# Fitting a nanobody to an acidic loop and an aromatic surface

This site on a DUF2695 domain-containing protein from Nocardioides posed a mixed chemical problem. Acidic side chains, which are costly to bury without polar partners, lay beside tryptophans, leucines and proline, which favor shelter from water. A binder had to accommodate both. All structures and binding effects described here were computed, not measured.

Target sequence: MVEPSESECLLCFLRRAVAGDGCAHTWEHVLRFREARVPRAVGLEQRLLGVGARCDCTVLERGFWPARALWQRDLDTDELTEPTPWPGCAGVGATSARPCAHWVRRTRWDVPSGW

Starting nanobody: QVQLQESGGGLVQAGGSLRLSCAASGNSSSIYRYGWYRQAPGKERELVASINKKGNTEYADSVKGRFTISRDNAKNTVYLQMNSLKPEDTAVYYCAANRSRFRFFSPYGYRAYYYWGQGTQVTVSS

Numbering is sequential along each chain, not by an antibody scheme. At the start, the binder's CDR1 and CDR2 loops met target T77, D78 and E79, while its CDR3 made backbone hydrogen bonds with target L80 and reached across the tryptophans.

## 1. Y110S

The likely effect of Y110S was that predicted binding became neither stronger nor weaker. In CDR3, Y110 had only grazed target E61, and serine made no lasting contact. The ring apparently contributed little here. The starting sequence remained the best design so far.

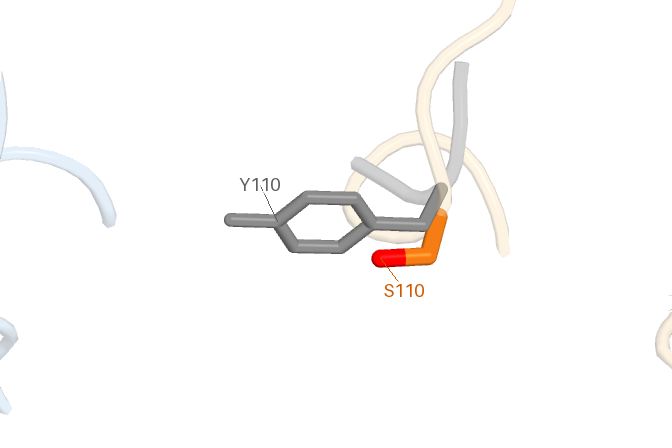
Y110S, with the old binder laid onto the new pose, has its old side chain in gray and its new one in orange, while target residues, blue in close-ups, are too distant to appear. Each close-up shows one of several predicted models, with close polar atoms joined by dashes; the text follows the consensus of the predictions, so the two can differ.

## 2. Y32F and K54R

After Y32F and K54R, the binder was predicted to hold the target more tightly than the best design so far. In CDR1, removing the tyrosine hydroxyl cost a hydrogen bond to the backbone of target T77, but the ring stayed against target E79. In CDR2, arginine rested on target D78 as lysine had. Binder Y108 also gained contact with target E61. These small differences did not clearly explain the gain or assign it to either change. Both were carried forward.

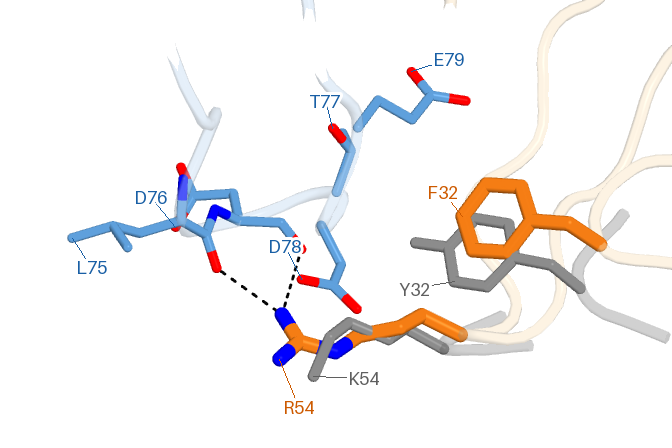
K54R and Y32F beside target L75 through E79.

## 3. F102I and P107Y

With F102I and P107Y made in CDR3, the binder was expected to bind better. Isoleucine kept phenylalanine's contacts with target W65, W71 and L80. Y107 reached target V18, whereas proline had no stable partner, and neighboring binder Y108 let go of target V18 and C57. Tyrosine may have covered this nonpolar patch more effectively, though the changes were not tested separately. Both were kept.

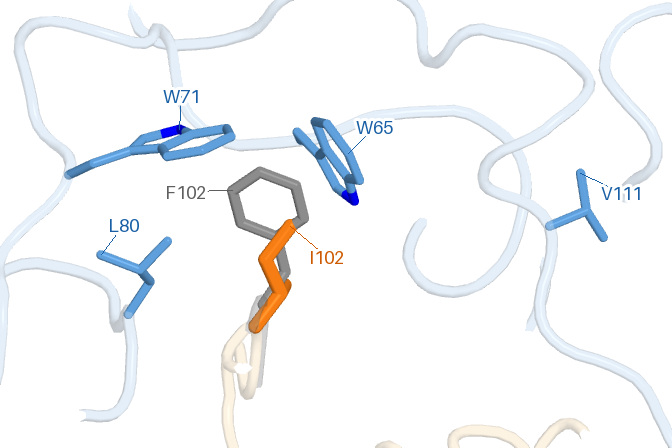
F102I among target W65, W71, L80 and V111.

## 4. F105L

Once F105L was in the sequence, predicted affinity was far lower. This CDR3 phenylalanine had nestled among target R15, P66, E82, W86 and W103. The mutant could not be placed on the target reliably, so its contacts were unknown. Leucine is hydrophobic too, but it probably lacked the broad, flat face needed to fill this space. F105 stayed.

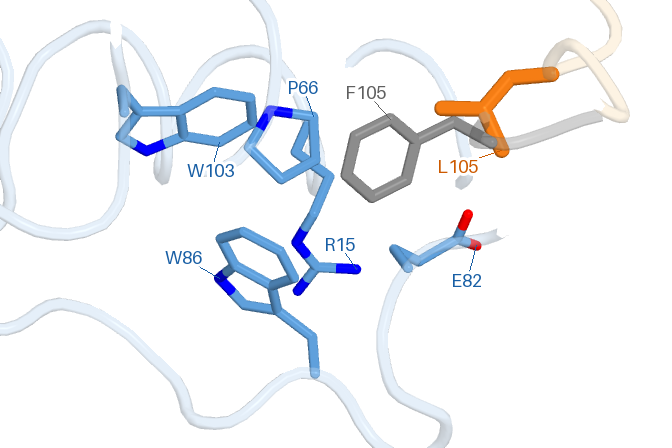
F105L laid onto the earlier design's pose, with target R15, P66, E82, W86 and W103.

## 5. R33H and R54S

The computed effect of R33H and R54S was much weaker binding. Binder R33 had formed a salt bridge with target E79, which histidine scarcely reached. Binder R54 had lain against target D78 and hydrogen-bonded to the backbone of target L75 and D76, whereas serine only skimmed the loop. The pose also shifted. Shorter, largely neutral side chains seemed poorly suited to this acidic stretch, and both arginines were retained.

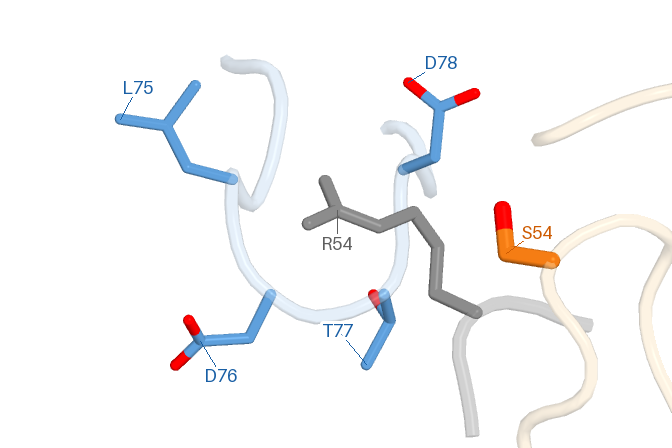
R54S beside target L75, D76, T77 and D78.

## 6. A112D

After A112D, the modelled binder gripped the target more tightly than the best design so far. The CDR3 alanine had brushed target P112, and aspartate had no steady partner. Elsewhere, binder F104, F105 and Y107 gained contacts with target L80, L60 and C57, respectively, while contacts with target W115 were lost. The benefit may therefore have been indirect, arising from how the loop settled. A112D was carried forward.

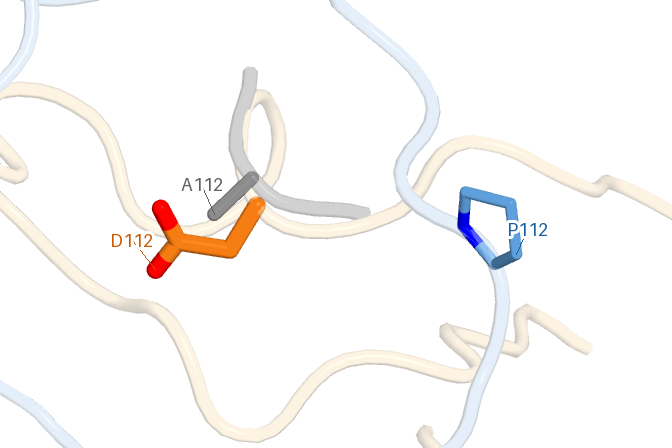
A112D near target P112.

## 7. R103H and F104L

With R103H and F104L made in CDR3, the binder was predicted to bind far worse. H103 preserved the backbone hydrogen bond with target L80 but replaced the salt bridge to target E79 with simple packing. L104 kept most of phenylalanine's neighbors, yet both it and binder I102 lost their packing against target L80. Lost charge pairing, a looser hydrophobic fit or both could have been responsible. Neither change was kept.

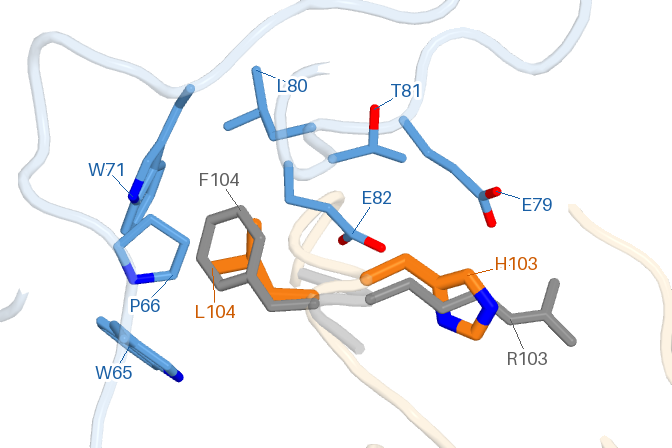
R103H and F104L with target W65, P66, W71 and E79 through E82.

## 8. R54N and R101K

Once R54N and R101K were present, computed affinity was lower. In CDR3, K101 preserved arginine's salt bridge to target D78 and backbone hydrogen bond with target L80, and still sat near the like charge of target R73. In CDR2, N54 made only glancing contact with target T77 and D78. Losing arginine's reach and charge there was a plausible cause, although R101K could have contributed. The mutant was set aside.

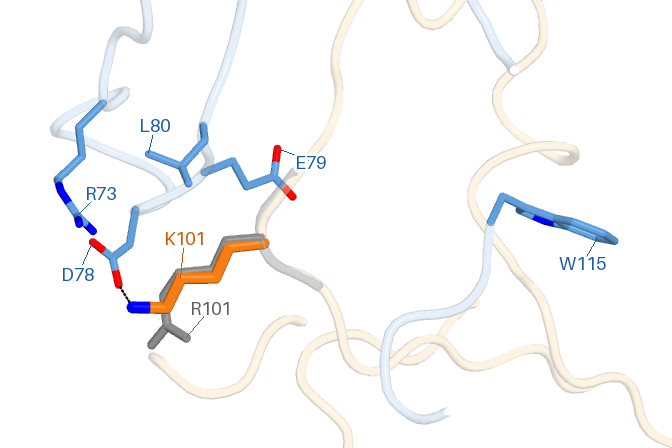
R101K with target R73, D78, E79, L80 and W115.

## 9. S30N and S106H

The predicted effect of S30N and S106H was that binding got weaker. Position 30 in CDR1 had no stable target contact in either form. In CDR3, histidine lost serine's faint contact with target E61. Its binder neighbors also lost ground, with F105 leaving target L60 and Y107 leaving target C57 and L60. Extra bulk between these rings may have disturbed their placement. Both serines stayed.

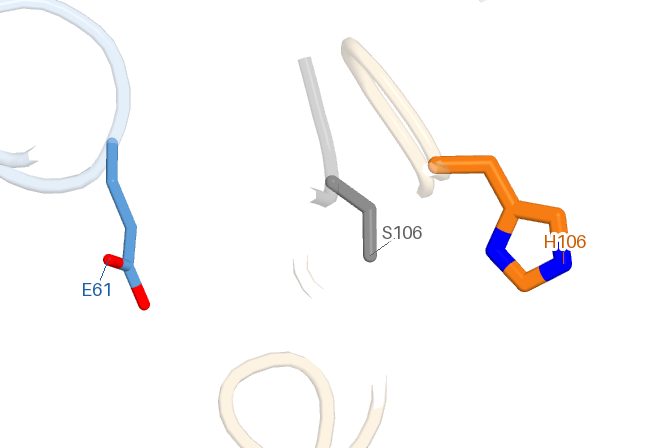
S106H near target E61.

## 10. R99G and S106T

After R99G and S106T in CDR3, the binder was expected to hold on more loosely than the best design so far. Glycine gave up arginine's contact with target S113, while threonine grazed target E61 just as serine had. Added flexibility from glycine or the branching of threonine might also have altered the loop. Neither change was adopted.

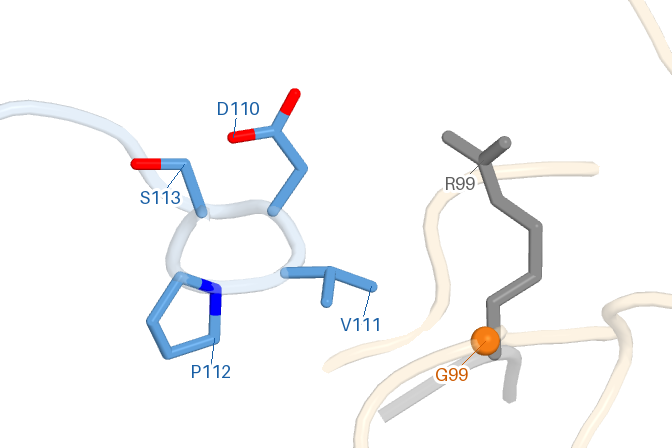
R99G beside target D110, V111, P112 and S113.

## 11. R54Y and Y115N

With R54Y and Y115N made, the modelled binder bound worse. Y54 stayed against target D78 and added a hydrogen bond to it, while position 115, at the end of CDR3, had no lasting target contact before or after. Binder Y114 gained a hydrogen bond to target R106, but binder I102 left target W71. A neutral hydrogen bond may have been a poor substitute for positive charge beside the acidic loop. The mutant was dropped.

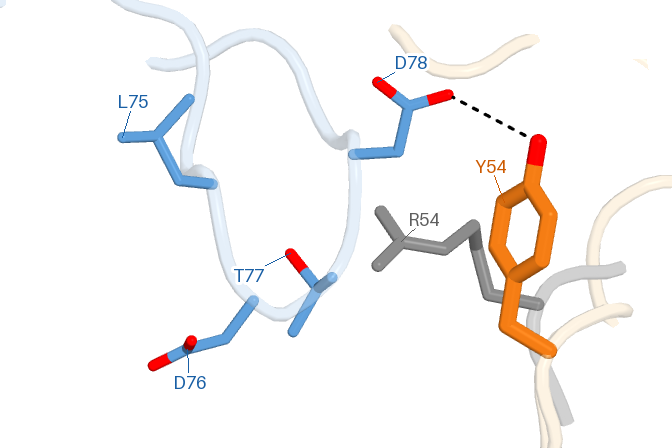
R54Y beside target L75, D76, T77 and D78.

## 12. F104L and F105W

Once F104L and F105W were in CDR3, expected affinity was much lower. L104 again lost target L80. W105 formed hydrogen bonds to the backbone of target L60 and F64, but no longer packed against target R15, L60 or W86. Binder Y108 also lost its backbone hydrogen bond to target E61. Taken with F105L, this suggested a space shaped for phenylalanine, although F104L could have shared the blame. Both phenylalanines stayed.

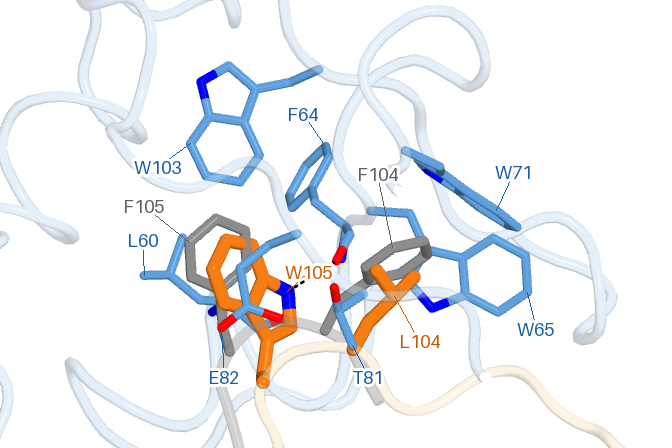
F104L and F105W with target L60, F64, W65, W71, T81, E82 and W103.

## 13. I102V and F105L

The likely effect of I102V and F105L was weaker predicted binding. V102 kept isoleucine's partners and added target P112. L105 lay against only target L60 and E61, having lost the site lined by target P66, W86 and W103, along with the backbone hydrogen bond to target E82. The pose shifted as well. Because F105L had been harmful alone, it was the likelier cause. Neither change was kept.

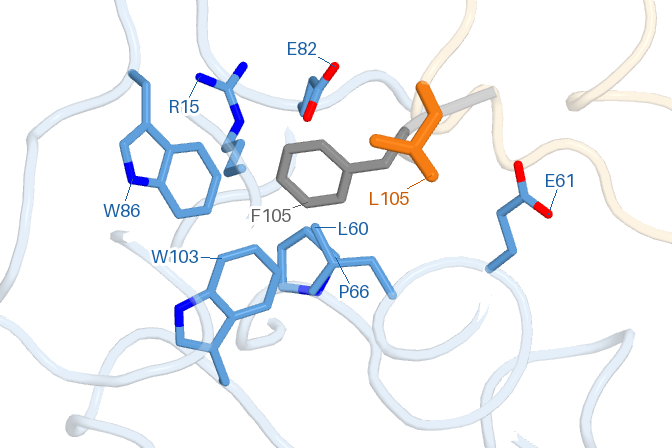
F105L with target R15, L60, E61, P66, E82, W86 and W103.

## 14. S100G and Y114F

After S100G and Y114F in CDR3, the computed hold was looser than that of the best design so far. Glycine lost serine's light touch on target V111. F114 met target W65, R106 and V111, where tyrosine had made no steady contact. However, the pose moved, and binder I102, F104 and F105 lost target W65, L80 and R15, respectively. The new packing seemed to come at the expense of more valuable contacts, and the mutant was discarded.

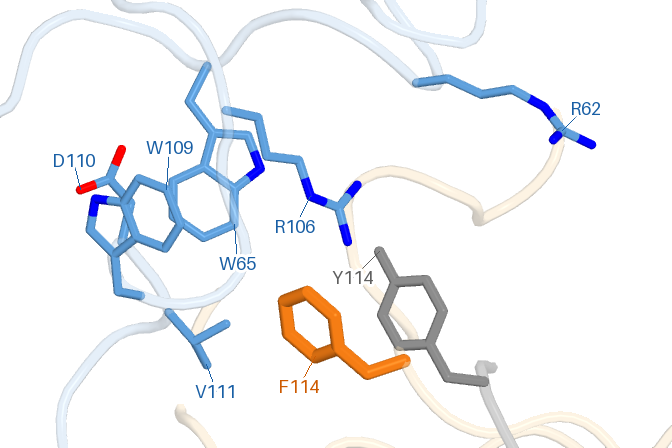
Y114F with target R62, W65, R106, W109, D110 and V111.

## 15. I102Y and Y107G

With I102Y and Y107G made, the binder was expected to bind far worse. Y102 traded target W71 for target P66. Y107 had covered target V18, C57, L60 and E61, with a backbone hydrogen bond to that glutamate, and glycine kept none of this. Binder Y108 also lost its hydrogen bonds to target H25 and E61. Removing the ring probably unseated this stretch of CDR3, though the cost of I102Y was not isolated. Both changes were rejected.

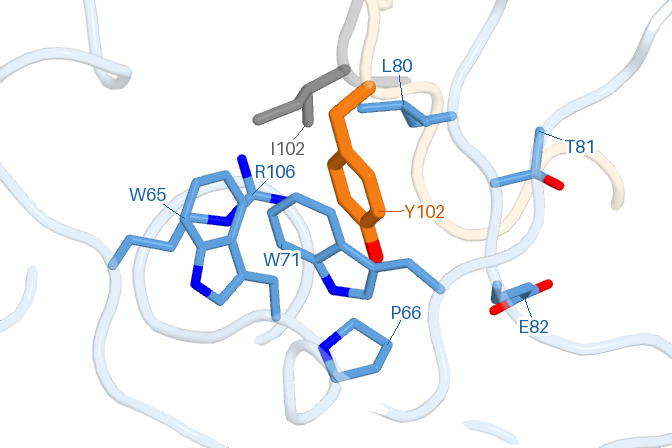
I102Y with target W65, P66, W71, L80, T81, E82 and R106.

## 16. F104L and Y115F

Once F104L and Y115F were in the sequence, modelled affinity was lower. Binder position 115 had no stable target contact with either ring. L104 lost target L80, as in every mutant carrying it, which suggested that phenylalanine spanned this surface better. F104L was never tested alone, so that remained an inference. The best design so far was unchanged.

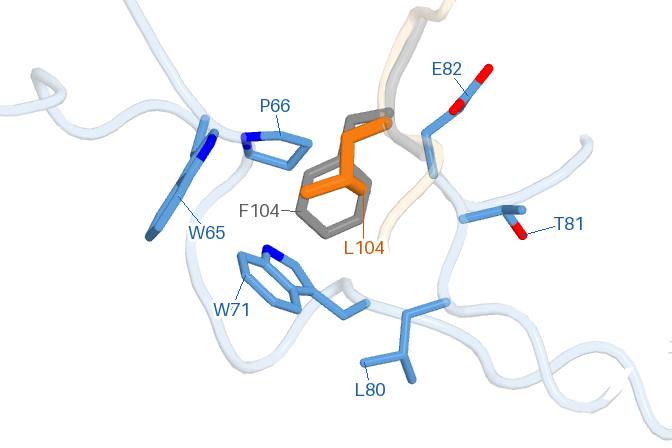
F104L among target W65, P66, W71, L80, T81 and E82.

## 17. Y107H

The predicted effect of Y107H was that binding weakened. Histidine gave up tyrosine's contacts with target V18, C57, L60 and E61 and merely brushed target E82. The pose shifted, with binder R54 leaving target D78 and binder Y108 losing its hydrogen bond to target H25. This single change supported a role for tyrosine itself, perhaps because a smaller, more polar ring covered the patch poorly. Y107 stayed.

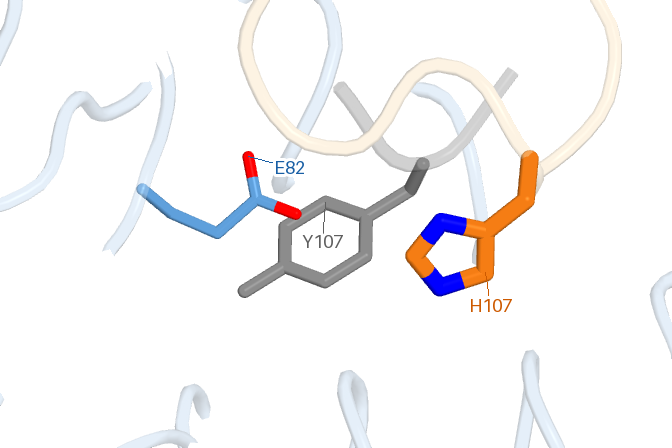
Y107H near target E82, with the old binder laid onto the new pose.

## The resulting design and what the target favors

The best design overall was mutant 6, carrying Y32F, K54R, F102I, P107Y and A112D. It was predicted to bind far better than the starting nanobody, with moderate confidence in the modelled interface.

Final sequence: QVQLQESGGGLVQAGGSLRLSCAASGNSSSIFRYGWYRQAPGKERELVASINKRGNTEYADSVKGRFTISRDNAKNTVYLQMNSLKPEDTAVYYCAANRSRIRFFSYYGYRDYYYWGQGTQVTVSS

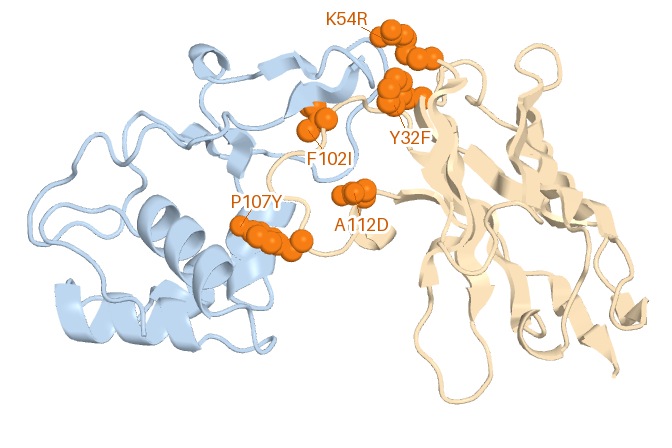
The final complex, with the target in pale blue, the binder in pale orange and side chains that differ from the start as orange spheres.

The predictions favored a closely fitted hydrophobic center in CDR3. Binder I102 and F104 covered target W65, W71 and L80, binder F105 sat among target R15, P66, W86 and W103, and binder Y107 lay across target V18, C57 and L60. Single changes supported phenylalanine at 105 and tyrosine at 107, while the preferences at 102 and 104 rested on paired changes.

Along the acidic loop, they favored long, positive side chains, with binder R33 and R103 facing target E79 and binder R54 and R101 facing target D78. Backbone hydrogen bonds to target E61, L80 and E82 accompanied this arrangement. Aspartate was also favored at binder position 112, despite having no steady target partner.

The predictions argued against shrinking or enlarging binder F105, shrinking binder F104 or Y107, and removing positive charge opposite the acidic loop. More tentatively, they disfavored added bulk at binder position 106 and new glycines in CDR3. Extra hydrogen bonds or packing did not rescue mutants in which the hydrophobic center had loosened.